The target was a protein from Photorhabdus luminescens subsp. laumondii TTO1, possibly a single domain of it, with the sequence: MINEQDIYERIKQVLANAPRNQYTAELHLQMIKYADELKNITAKDFCEGVGLTQSFGTEFSKMRNLTQRLKTAGLNTDLL

The starting binder was an antibody Fv with the sequence: VH: QVQLVQSGAEVKKPGSSVKVSCKASGGTSIYSSVGWVRQAPGQGLEWMGVIKLINGAADYPQRFQGRVTITADESTATAYMELRSLRSDDTAVYYCARTPPNTVGPDIYAYWGQGTLVTVSS VL: DIQMTQSPSSLSASVGDRVTITCRASDMVYYFLNWYQHKPGEAPKLLIYSASYLQTGVPSRFSGSGSGTDFTLTINNLQPEDFATYYCQQDYSEYISFGGGTKVEIK

The site comprised a helical face from Glu9 to Asn17, a loop bearing Arg20, and a patch formed by Tyr23, Thr24 and the stretch from Val50 to Phe56. Binder residues carry the prefix H: or L: for the heavy or light chain and are numbered sequentially along each chain, while target residues have no prefix. Each mutant was compared with the parent sequence, the best design up to that point, and replaced it only by coming out ahead. All structures and outcomes were predicted computationally, and none was verified by experiment.

The edit L:Y31N left predicted binding essentially unchanged. In CDR-L1, L:Tyr31 had rested against Ser55 and Phe56, whereas the shorter asparagine only grazed Ser55, and L:Ser50 lost its hydrogen bond to Thr53. The starting design apparently could spare these contacts.

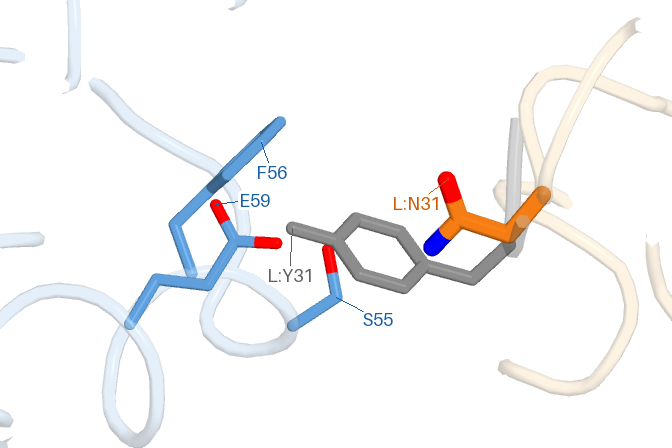
L:Y31N beside Ser55, Phe56 and Glu59, with the old side chain in gray, the new one in orange and target residues in blue. Only one of the repeated predictions is pictured each time, with dashes for its possible hydrogen bonds; the discussion ignores those that don't recur across predictions.

Together, H:V50S and H:K52N were predicted to weaken binding. In CDR-H2, H:Val50 had brushed Arg20, and H:Lys52 had hydrogen-bonded to the backbone of Ala16 and Ala18. The mutant could not be placed reliably on the target. Asparagine may have been too short to reach that backbone, although the edits were not separated.

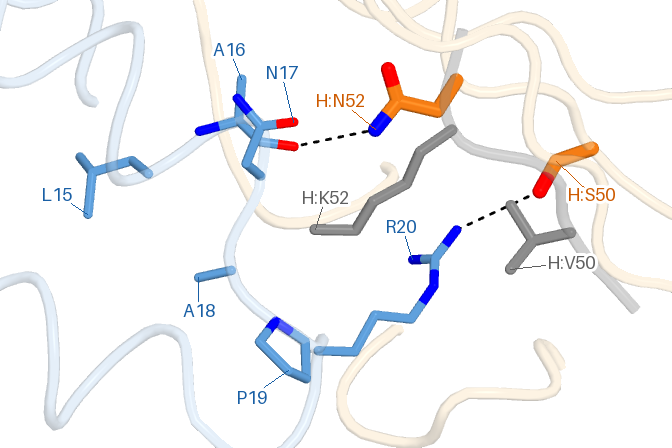
H:K52N and H:V50S with the target stretch from Leu15 to Arg20.

With H:P106A, the prediction stayed about level. The CDR-H3 proline had lain against Tyr23, while alanine made no lasting contact, and L:Tyr31 also came away from Ser55 and Phe56. Proline's contact therefore seemed to contribute little.

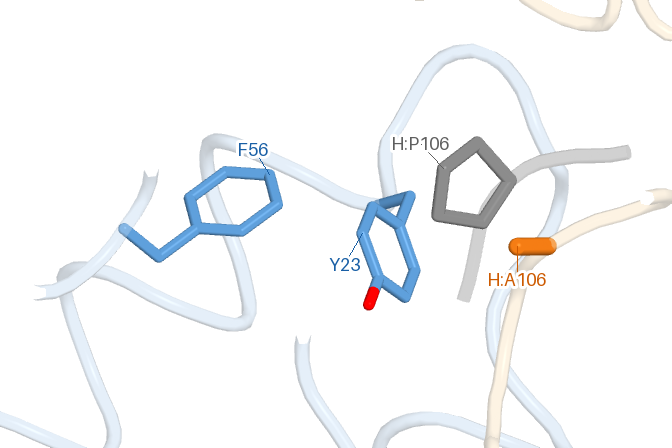
H:P106A near Tyr23 and Phe56.

The mutant combining H:I54V and L:F32Y neither gained nor lost appreciably. Valine in CDR-H2 covered Ala16 as isoleucine had. In CDR-L1, tyrosine kept the ring contacts with Tyr23 and Phe56 and added a hydrogen bond to Thr24, perhaps offset by the loss of L:Tyr31's contacts with Ser55 and Phe56.

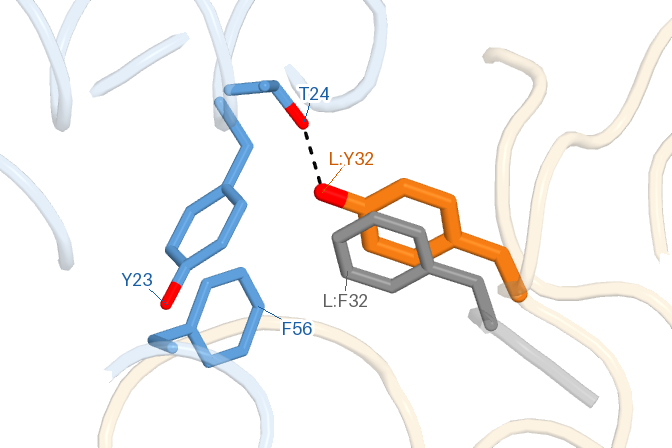
L:F32Y with Tyr23, Thr24 and Phe56.

The modelled interface deteriorated with H:N55T, L:Y53R, L:S93R and L:I96V. Previously, H:Asn55 had hydrogen-bonded to Asn17, L:Tyr53 had lain along Gln54 and Ser55, and both L:Ser93 and L:Ile96 had engaged Arg20. No dependable binding arrangement emerged. An arginine introduced beside Arg20 could have been repelled, but the loss could not be assigned to one edit.

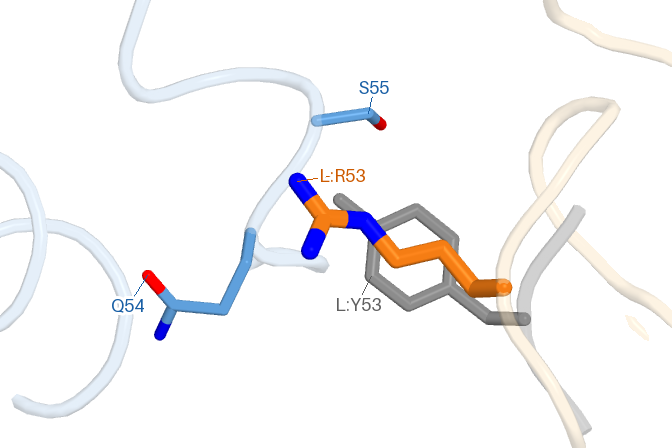
L:Y53R beside Gln54 and Ser55.

A mutant carrying H:Y31E and H:P106W came out far behind in the prediction. In CDR-H1, H:Tyr31 had hydrogen-bonded to Glu9 and Gln13 while lying across Lys12, Gln13 and Ala16. Glutamate would remove that ring and bring a like charge near Glu9, and tryptophan might crowd the space beside Tyr23. The complex was too uncertain to distinguish these possibilities.

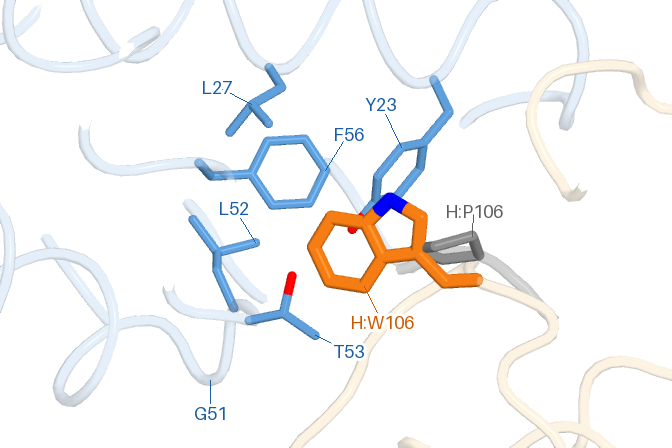
H:P106W with Tyr23, Leu27, Gly51, Leu52, Thr53 and Phe56.

Pairing H:Y31M with L:Y53S was predicted to weaken binding greatly. Methionine offered nonpolar bulk without the hydroxyl that had suited Glu9 and Gln13, and serine lacked the ring with which L:Tyr53 had covered Gln54 and Ser55 from CDR-L2. Either loss might explain why the model found no convincing placement.

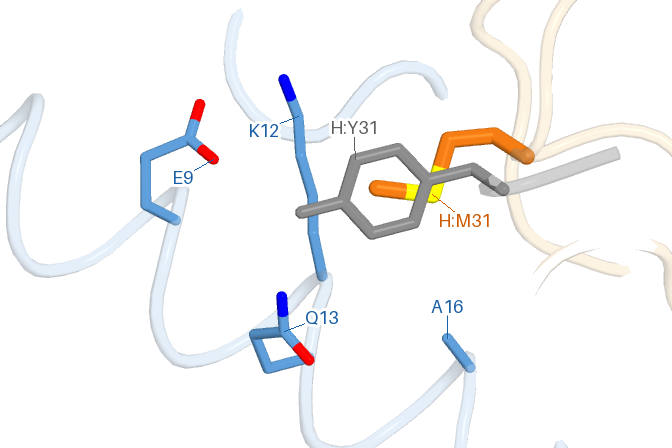
H:Y31M with Glu9, Lys12, Gln13 and Ala16.

The single edit L:Y31F improved the modelled interface and was carried into the parent sequence. Phenylalanine met Ser55 and Phe56 just as tyrosine had, and elsewhere H:Val50 settled against Arg20. The hydroxyl had formed no hydrogen bond with the target, so removing it may have eased burial of the ring, though the contacts themselves explained little of the gain.

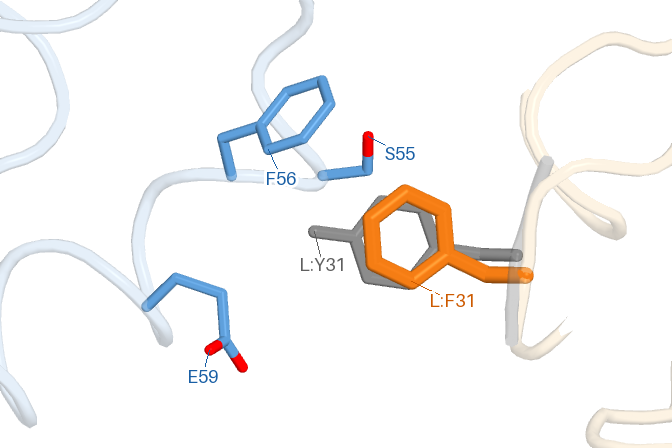
L:Y31F beside Ser55, Phe56 and Glu59.

H:Y31K put the design far behind its parent sequence in the prediction, with no trustworthy complex. Lysine could in principle pair with Glu9, but it would also approach Lys12, and it lacked the flat ring that had covered Lys12 and Ala16. This single edit showed how sensitive the position was.

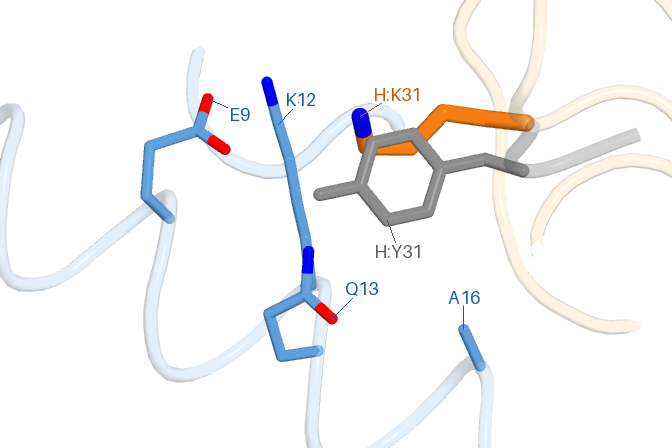
H:Y31K with Glu9, Lys12, Gln13 and Ala16.

Predicted binding weakened with H:Y31G. Glycine kept none of the tyrosine's contacts, and H:Val50 and H:Val104 drew away from Arg20 and Ala16, respectively. The smaller penalty relative to lysine suggested that an empty space here was less disruptive than an ill-suited side chain.

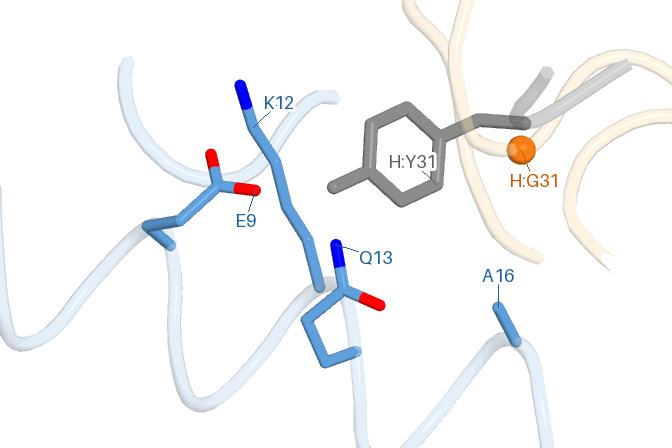
H:Y31G with Glu9, Lys12, Gln13 and Ala16.

Under L:F31R, L:F32Y, L:S50I and L:I96F, the modelled interface deteriorated sharply. The edits altered both rings adjoining Phe56, removed the L:Ser50 hydroxyl that bonded to Ser55, and added bulk near Arg20. The binder's position became uncertain. Since L:F32Y had been tolerated in an earlier pair, the other edits were likelier causes.

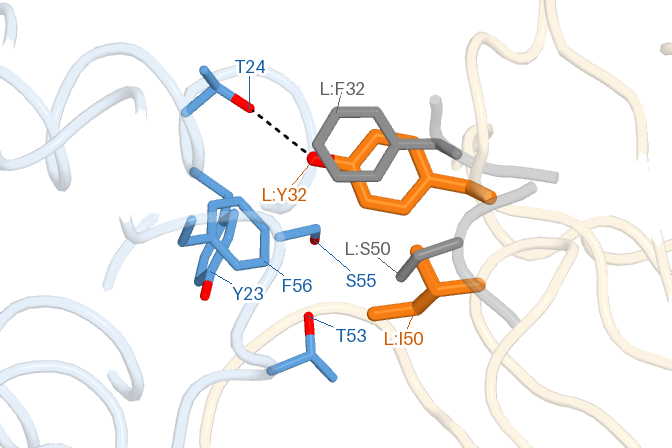
L:S50I and L:F32Y with Tyr23, Thr24, Thr53, Ser55 and Phe56.

The combination of H:T103L and L:D91Y was predicted to strengthen binding greatly and became the parent sequence. In CDR-H3, threonine had contacted only Gly51, whereas leucine also reached Leu52, a suitably nonpolar partner. H:Pro106 meanwhile loosened from Tyr23. Neither aspartate nor tyrosine at L:91 held a target contact, but an indirect effect through CDR-L3 remained possible, so leucine could not take sole credit.

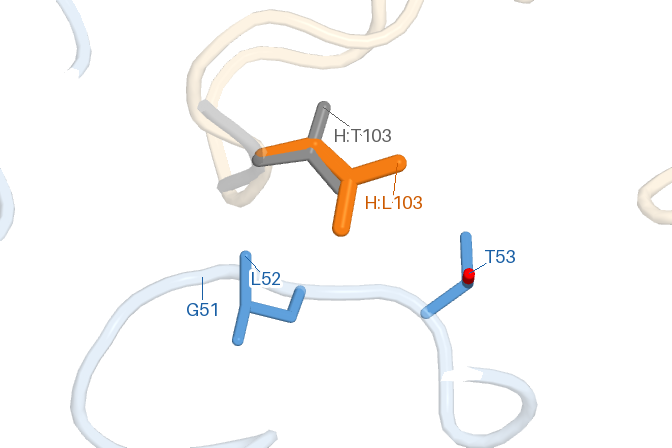
H:T103L with Gly51, Leu52 and Thr53.

The mutant with H:L103I, H:P106E, L:S50Q and L:Y53W fell behind in the prediction. Isoleucine merely skimmed Gly51 and Leu52, and tryptophan gave up most of the tyrosine's contact with Gln54 and Ser55. Glutamine preserved the hydrogen bonds to Thr53 and Ser55, and H:Asp59 gained a salt bridge to Arg20. Glutamate reached Tyr23 and Phe56, but placing a charge against those rings, together with the looser fit elsewhere, may have outweighed the gains.

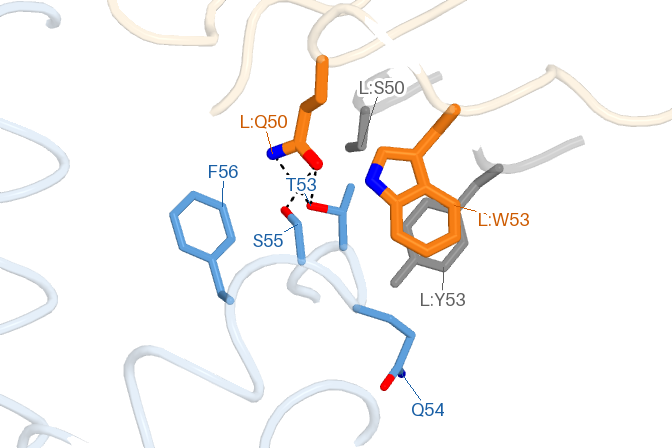
L:S50Q and L:Y53W with Thr53, Gln54, Ser55 and Phe56.

L:I96V made no appreciable difference to the modelled interface. Both side chains lay only at the fringe of Arg20, so the lost carbon in CDR-L3 probably mattered little. This also made L:I96V an unlikely cause of the earlier decline in which it had figured.

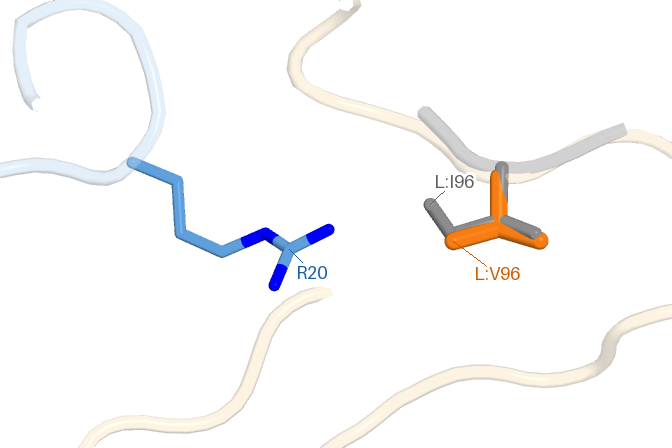
L:I96V beside Arg20.

Introducing H:K52R and H:A110L left the design level with its parent sequence in the prediction. Arginine reproduced lysine's hydrogen bonds to the backbone of Ala16 and Ala18, consistent with a preference for a long, positively charged donor at this helix end. Position H:110 made no sustained target contact with either residue.

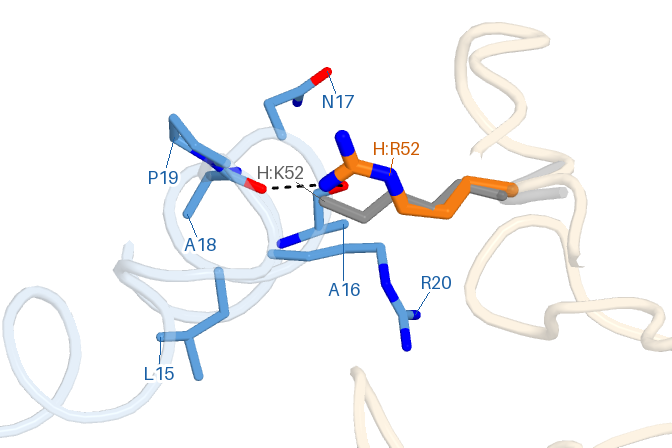
H:K52R with the target stretch from Leu15 to Arg20.

A large weakening of binding was predicted for H:L103N with L:F31N. Asparagine at H:103 lost Leu52 and scarcely met Gly51, while asparagine at L:31 traded the ring's contacts with Ser55 and Phe56 for a hydrogen bond to Ser55. H:Lys52 and H:Val104 also lost their hold on Ala16. Because asparagine at L:31 had been tolerated in the starting design, the change at H:103 plausibly mattered more, although giving up phenylalanine probably contributed.

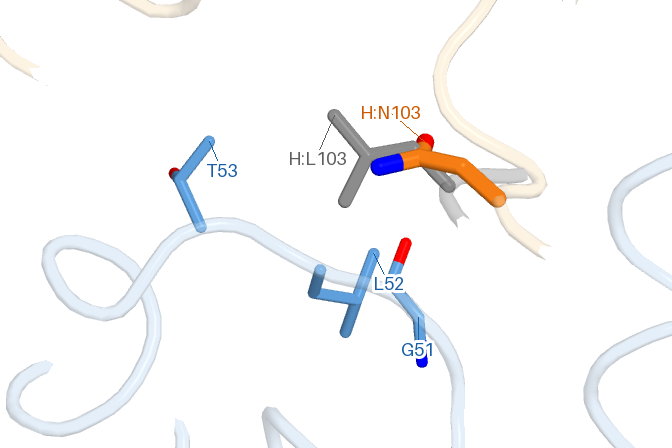
H:L103N with Gly51, Leu52 and Thr53.

With H:P106L, L:V29I, L:Y92S and L:S93G, the design came out ahead in the prediction and became the parent sequence. Where proline had only grazed Tyr23, leucine nestled against Tyr23, Leu52 and Phe56, a good chemical match for that hydrophobic cluster. L:Ile29 made no steady contact, and L:Ser92 and L:Gly93 lightly touched Arg20 and Asn21. The smaller CDR-L3 residues may have helped H:Asp59 form its salt bridge with Arg20, so the gain belonged to the set as a whole.

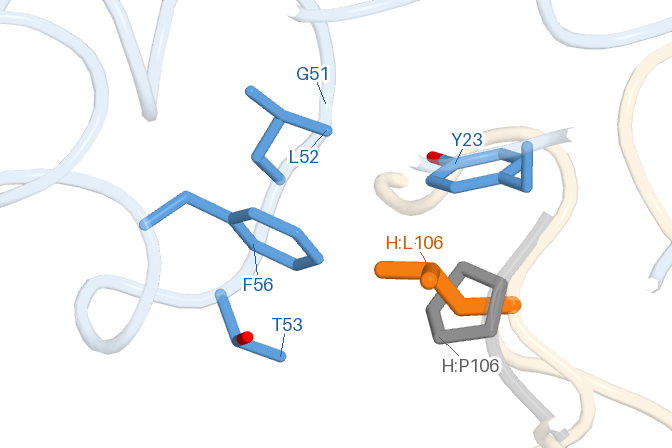
H:P106L with Tyr23, Gly51, Leu52, Thr53 and Phe56.

This mutant was the best design overall, with a confidently modelled interface that came out far ahead of the start. It carried H:T103L, H:P106L, L:V29I, L:Y31F, L:D91Y, L:Y92S and L:S93G, giving the sequence: VH: QVQLVQSGAEVKKPGSSVKVSCKASGGTSIYSSVGWVRQAPGQGLEWMGVIKLINGAADYPQRFQGRVTITADESTATAYMELRSLRSDDTAVYYCARTPPNLVGLDIYAYWGQGTLVTVSS VL: DIQMTQSPSSLSASVGDRVTITCRASDMIYFFLNWYQHKPGEAPKLLIYSASYLQTGVPSRFSGSGSGTDFTLTINNLQPEDFATYYCQQYSGEYISFGGGTKVEIK

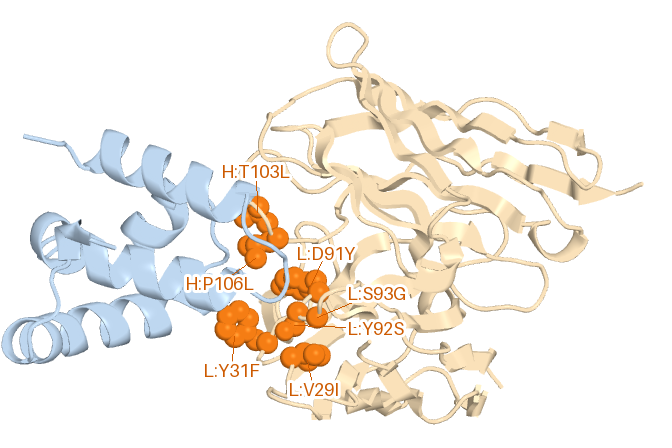
The whole final complex, with the target in pale blue, the binder in pale orange and side chains that differ from the start as orange spheres.

On the helical face, the predictions favored tyrosine at H:31, whose ring covered Lys12 and Ala16 and whose hydroxyl suited Glu9 and Gln13, and lysine or arginine at H:52 for the backbone of Ala16 and Ala18. Around Tyr23, Leu52 and Phe56 they favored nonpolar side chains: phenylalanine at L:31 and leucine at H:103 and H:106, though both leucines arrived with other edits. The best design also retained L:Ser50 and L:Tyr53 along Thr53 to Ser55, as well as H:Val104 against the helix and the acidic H:Asp59 and H:Asp107 at Arg20, the latter three never having been varied. The clearest change to avoid was replacing H:Tyr31. Less certainly, the predictions disfavored shortening H:Lys52, exchanging L:Tyr53, and placing polar or charged residues against the hydrophobic patch at H:103 and H:106.